# Mutating a helical minibinder against a PrcB C-terminal domain-containing protein

The target was a PrcB C-terminal domain-containing protein from Flavobacteriaceae, possibly a single domain of it.

Target sequence: MILIAHDEYSGISEYETMVIRDAKSLNKFYAKINRTRKPGLPVPTLDFSKEIVLVVCLGEQKGKKLLTLSSNEETENEVSVSIEMVDSDEVEKDKVQYVSYPFYIYKIPHTSKTINFEKIGW

The site centred on the target loop from R37 to T45, whose P39, G40, L41, P42 and V43 offered a largely nonpolar surface with accessible backbone. Target D7 and Y9 lay alongside.

The starting binder, of 87 residues: MSLLERIRRERDAIRELVRQYYELYQRAKREGDSRAEAFEYTYKEYKDYLEFLEEQLKNPMSEEEMEEYYRNGRLAIRQLREALAEQ

Structure prediction before any mutation:
Amino acid sequence: MILIAHDEYSGISEYETMVIRDAKSLNKFYAKINRTRKPGLPVPTLDFSKEIVLVVCLGEQKGKKLLTLSSNEETENEVSVSIEMVDSDEVEKDKVQYVSYPFYIYKIPHTSKTINFEKIGW
Amino acid sequence: MSLLERIRRERDAIRELVRQYYELYQRAKREGDSRAEAFEYTYKEYKDYLEFLEEQLKNPMSEEEMEEYYRNGRLAIRQLREALAEQ
Repeated sequence: MILIAHDEYSGISEYETMVIRDAKSLNKFYAKINRTRKPGLPVPTLDFSKEIVLVVCLGEQKGKKLLTLSSNEETENEVSVSIEMVDSDEVEKDKVQYVSYPFYIYKIPHTSKTINFEKIGW
Repeated sequence: MSLLERIRRERDAIRELVRQYYELYQRAKREGDSRAEAFEYTYKEYKDYLEFLEEQLKNPMSEEEMEEYYRNGRLAIRQLREALAEQ
């Protein structure tokens, strides 16, 4: 699981997860996060026959949070992806100062299985 | 460094990246590479930003007003360079 993009300002106010399996859907997501940016972020070029994209938008957060994604369980038809939020020493200093809307974009090897996102401890 | 020097450095970086993505687009188009449209989209979007930066060299906004563009620009340049290195 490889992190390909992360920032604190998604323009998306609610918790949301996505599995993106083609370039058209990826372009749509980047158009959304780029609405409030100048210049916008570049859309990654992927071979979706070999890789797919996972997106996690945390919604509104106070201060900076660190995110860990891991795939823990895999059945014949499903892959479970755990989303764990952890504190960092840097985040403690900033957590009362501003509001953020973090997003995280990962790539994984292609699978046709259903991806289930599970929040762990939050 | 001065505001004009910061704008000039960013303009130079973006201009080089726009040139490189145009070359990727032209090659992908010649070879029937399915990525041609993605390279073209990137080229056009950052060509527009390049024009914005060139305008700022003539009539710069205040440093305070420009700060958000610098933050976003540095992030975009980093990601463009990383993506290019994977090509």

It met the loop with helices 2 and 3. All structures and binding outcomes here were predicted from modelled interfaces, and none was measured. Each step mutated the reference, the best design up to that point.

## Step 1: F39→H and A76→L

With F39→H and A76→L present, predicted binding was greatly diminished. Binder F39, on helix 2, had grazed target T45, while A76, on helix 3, had lain close to target residues P39 through P42. The variant could not be placed reliably. Leucine may have crowded the loop, though this pair alone could not assign blame.

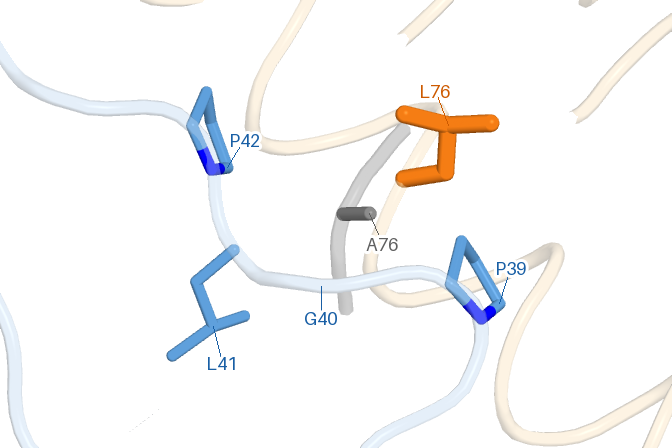
A76→L laid onto the reference pose, with the old side chain gray, the new one orange, and target P39, G40, L41 and P42 blue. In every panel, a dashed line is a polar contact in that particular model; the text goes by what most predictions agree on, which may be fewer bonds.

## Step 2: Y69→E and R71→H

These helix 3 mutations appeared to have little effect on predicted binding and were not kept. Glutamate rested against target K38 as tyrosine had. Histidine replaced the salt bridge to target D7 with a hydrogen bond and lost the contact with target Y9. Removing a positive charge near target R37 may have compensated.

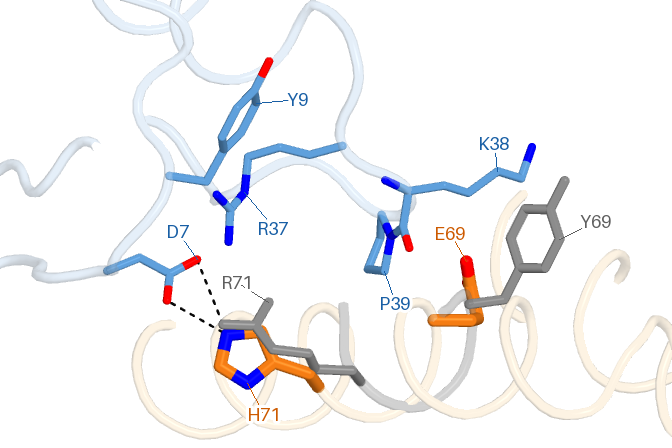
R71→H and Y69→E beside target D7, Y9, R37, K38 and P39.

## Step 3: N72→Y

Upon N72→Y, the complex was predicted to form less readily. The helix 3 asparagine had hydrogen-bonded to the backbone of target K38 and nestled against K38 and P39. Tyrosine leaned on target R37 instead. Binder Y49 gained contact with target K38, apparently too little to replace the polar anchor.

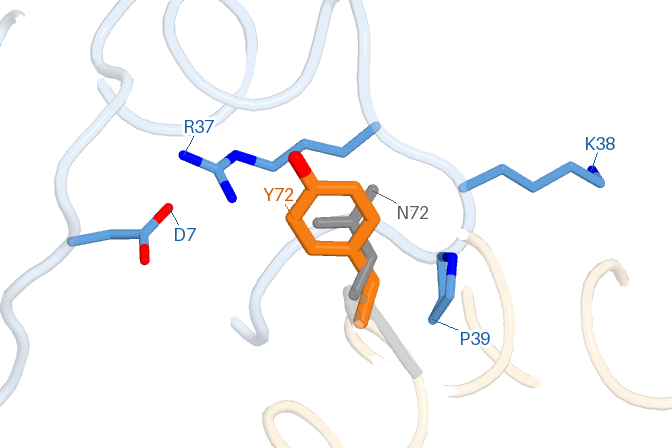
N72→Y with target D7, R37, K38 and P39.

## Step 4: Y49→F and N72→E

Compared with the reference, this pair produced looser predicted binding. Phenylalanine, on helix 2, kept target P39 and added K38, and binder Q87 gained a hydrogen bond to target T45. Glutamate, however, only skimmed the loop and lost the backbone hydrogen bond, making it the likelier cause.

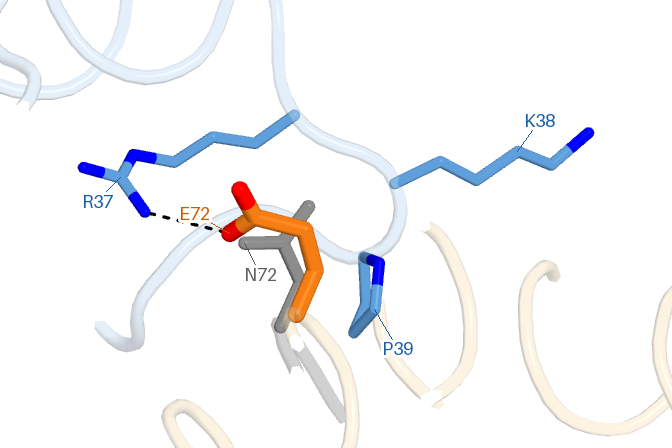
N72→E near target R37, K38 and P39.

## Step 5: L80→Y

In the presence of L80→Y, computed binding fell sharply. The helix 3 leucine had sat against target P42, and the variant found no dependable binding position. The rigid aromatic ring was probably too large for that space.

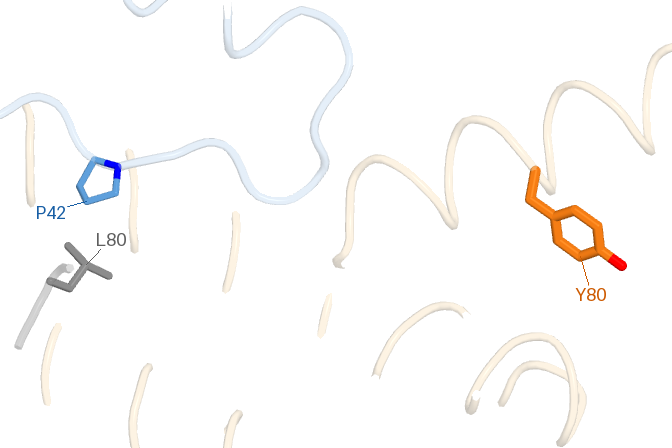
L80→Y laid onto the reference pose beside target P42.

## Step 6: A76→L

A76→L alone appeared to impair modelled binding severely, leaving no trustworthy complex. Alanine's light contact with target P39 through P42 probably reflected a close approach with room for little beyond a methyl group. This mutation was enough to account for the outcome of step 1.

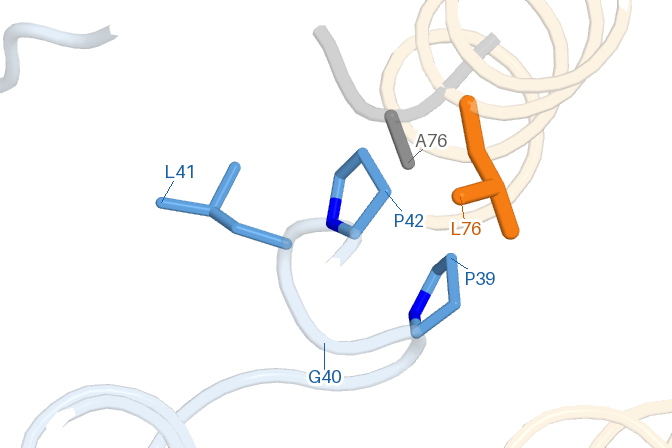
A76→L facing target P39, G40, L41 and P42.

## Step 7: R71→A and A76→L

Upon these mutations, the complex was expected to form far less readily, and its geometry was uncertain. Alanine could not reproduce arginine's salt bridge to target D7, but the damage from A76→L masked any separate cost.

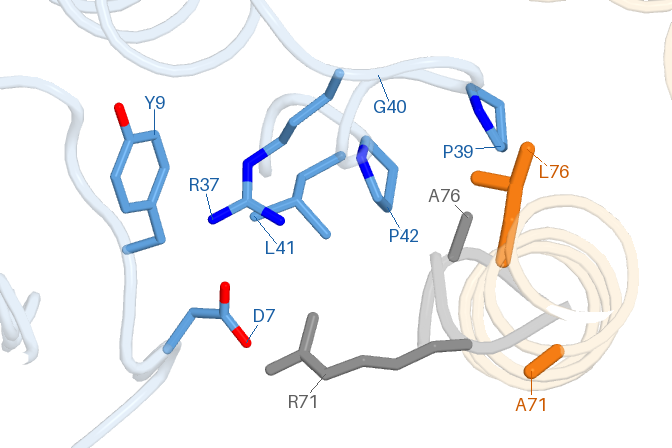
A76→L and R71→A with target D7, Y9, R37 and P39 through P42.

## Step 8: E68→F and N72→Y

Against the reference, this pair gave much looser predicted binding. Binder E68, on helix 3, had only brushed target T36 and K38. The variant had no reliable placement and fared worse than N72→Y alone, suggesting that a second ring near this end of the loop compounded the loss of asparagine.

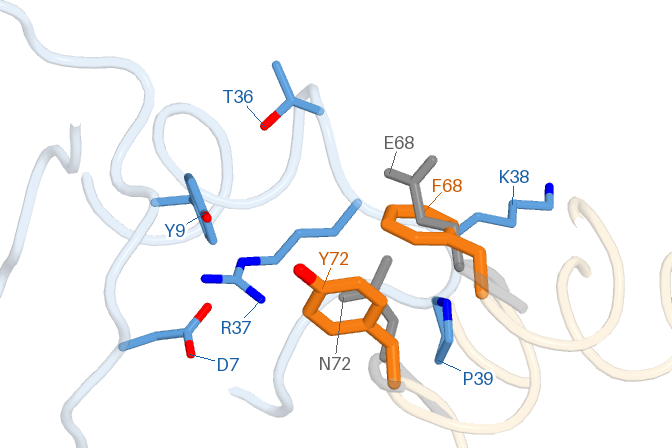
N72→Y and E68→F with target D7, Y9 and T36 through P39.

## Step 9: Y49→W

With Y49→W, predicted binding appeared essentially unaffected, so tyrosine stayed. Tryptophan preserved the contact with target P39 and also reached K38. Aromatic faces commonly sit well on proline, and either ring seemed sufficient.

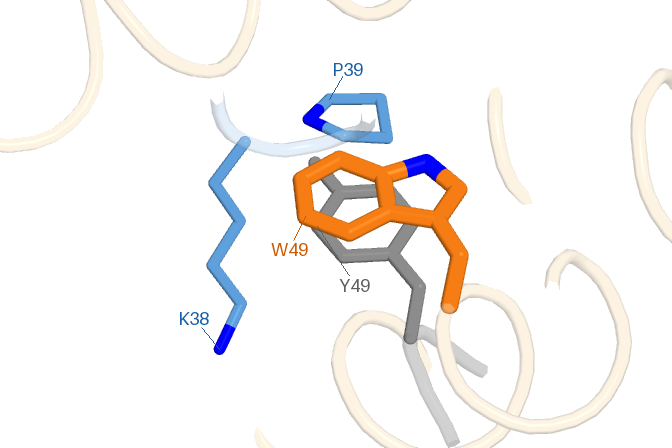
Y49→W against target K38 and P39.

## Step 10: A38→Q and Q79→F

These mutations appeared to leave computed binding much the same and were not retained. Glutamine, on helix 2, made fuller contact with target T45. Phenylalanine, on helix 3, kept target P42 and added A5 and L41. The contacts did not explain why this extra packing brought no gain.

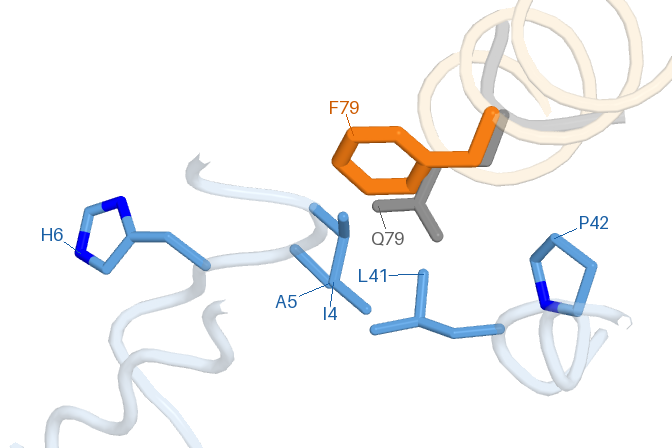
Q79→F among target I4, A5, H6, L41 and P42.

## Step 11: Y49→R

Upon Y49→R, the complex was predicted to form much less readily, with no convincing arrangement. Arginine removed the ring covering target P39 and may have been repelled by neighbouring K38. Given the tolerance for tryptophan, this suggested a need for an aromatic face.

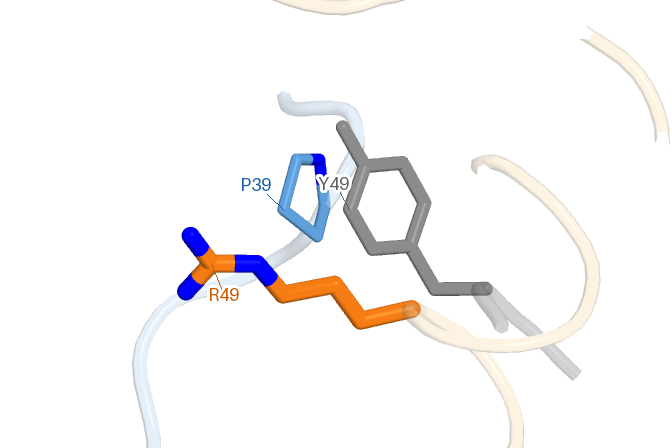
Y49→R laid onto the reference pose at target P39.

## Step 12: Y46→F and A83→I

Compared with the reference, still the starting design, this pair produced far tighter predicted binding, and both mutations were carried forward. Losing the hydroxyl on helix 2 cost a hydrogen bond to the backbone of target G40, but the ring now touched target P39 as well as P42. Isoleucine, on helix 3, reached target P42, where alanine had made no consistent contact. Packing against target K38 also passed from binder N72 to Y49. Better nonpolar enclosure of the prolines plausibly helped, although neither mutation was tested alone.

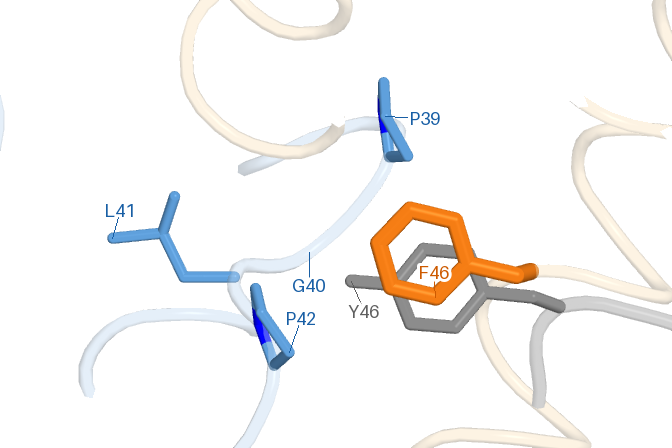
Y46→F beside target P39, G40, L41 and P42.

## Step 13: F52→V and E86→N

In the presence of these mutations, modelled binding was diminished. Binder F52, on helix 2, had lain against target K38, which the shorter valine scarcely reached. On helix 3, asparagine lost glutamate's marginal contact with target T45. Uncovering the lysine seemed the more probable cause.

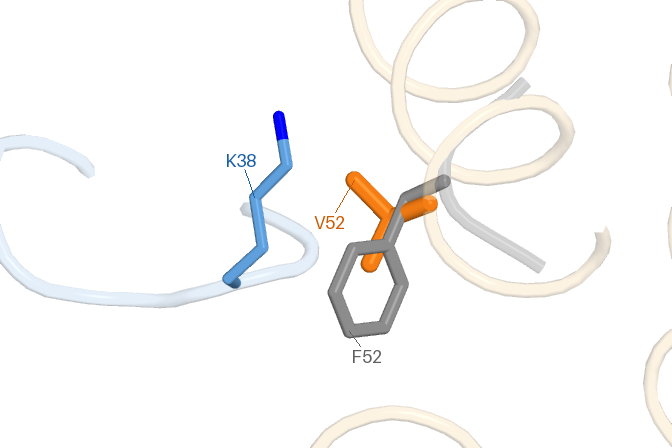
F52→V next to target K38.

## Step 14: L80→A

L80→A appeared to improve predicted binding and joined the reference. Alanine still touched target P42, while binder I83 gained target P44 and binder N72 moved its hydrogen bond from the backbone of target K38 to R37. The smaller side chain may have let helix 3 settle more comfortably, consistent with tyrosine's poor showing here.

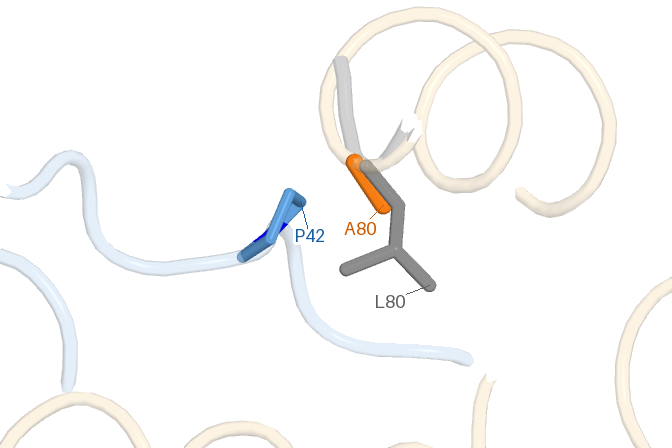
L80→A against target P42.

## Step 15: Y49→I and A80→Y

Upon these mutations, the complex was expected to form far less readily and could not be modelled with confidence. Isoleucine removed the aromatic face from target P39, while tyrosine put bulk beside target P42. Steps 5 and 11 suggested that both could have contributed.

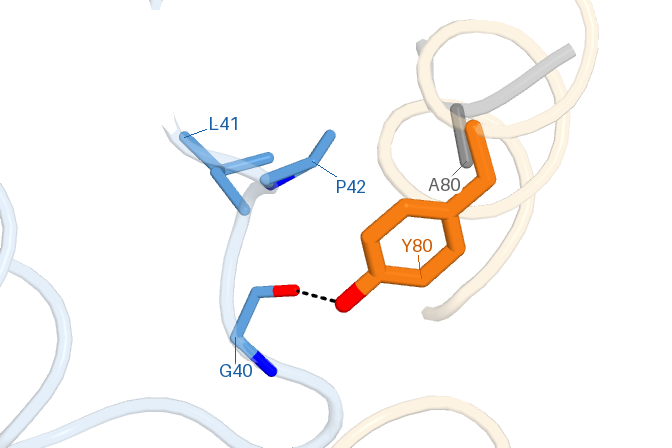
A80→Y laid onto the reference pose near target G40, L41 and P42.

## Step 16: F46→V

Relative to the reference, F46→V produced much looser computed binding. Phenylalanine had rested on target P42, whereas valine made no lasting contact with the target, presumably being too short to span the gap.

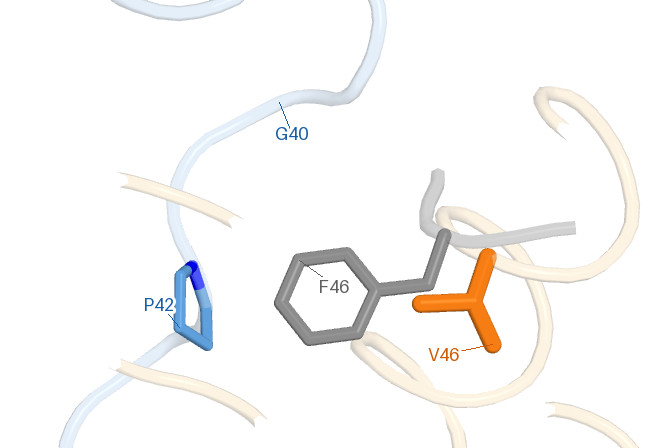
F46→V with target G40 and P42.

## The design with Y46→F, L80→A and A83→I

The best design carried these three mutations and was predicted to bind far better than the start.

Final sequence: MSLLERIRRERDAIRELVRQYYELYQRAKREGDSRAEAFEYTYKEFKDYLEFLEEQLKNPMSEEEMEEYYRNGRLAIRQAREILAEQ

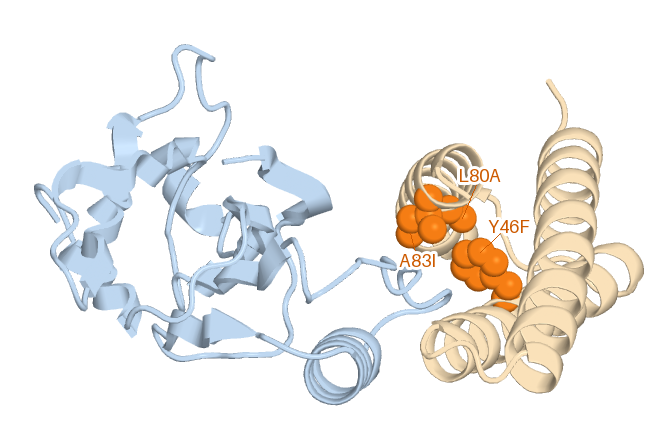
The final complex, with the target pale blue, the binder pale orange, and Y46→F, L80→A and A83→I as orange spheres.

The predictions favored nonpolar cover for the target's loop prolines. On the binder, that meant phenylalanine at 46 against target P42, tyrosine or tryptophan at 49 against target P39, and isoleucine at 83 against target P42 and P44. Alanine was preferred at binder positions 76 and 80, where space appeared tight.

Around this core, they favored a hydrogen-bonding asparagine at binder position 72 and probably a ring at 52 against target K38. Binder Y41, T42 and E45 supplied further hydrogen bonds, and L75 contacted target D7 and L41, though none of these binder positions was varied. Binder positions 38, 69, 71 and 79 tolerated the paired replacements tried. The changes to avoid, by these predictions, were bulk at 76 or 80, a short side chain at 46, arginine at 49, and tyrosine or glutamate at 72.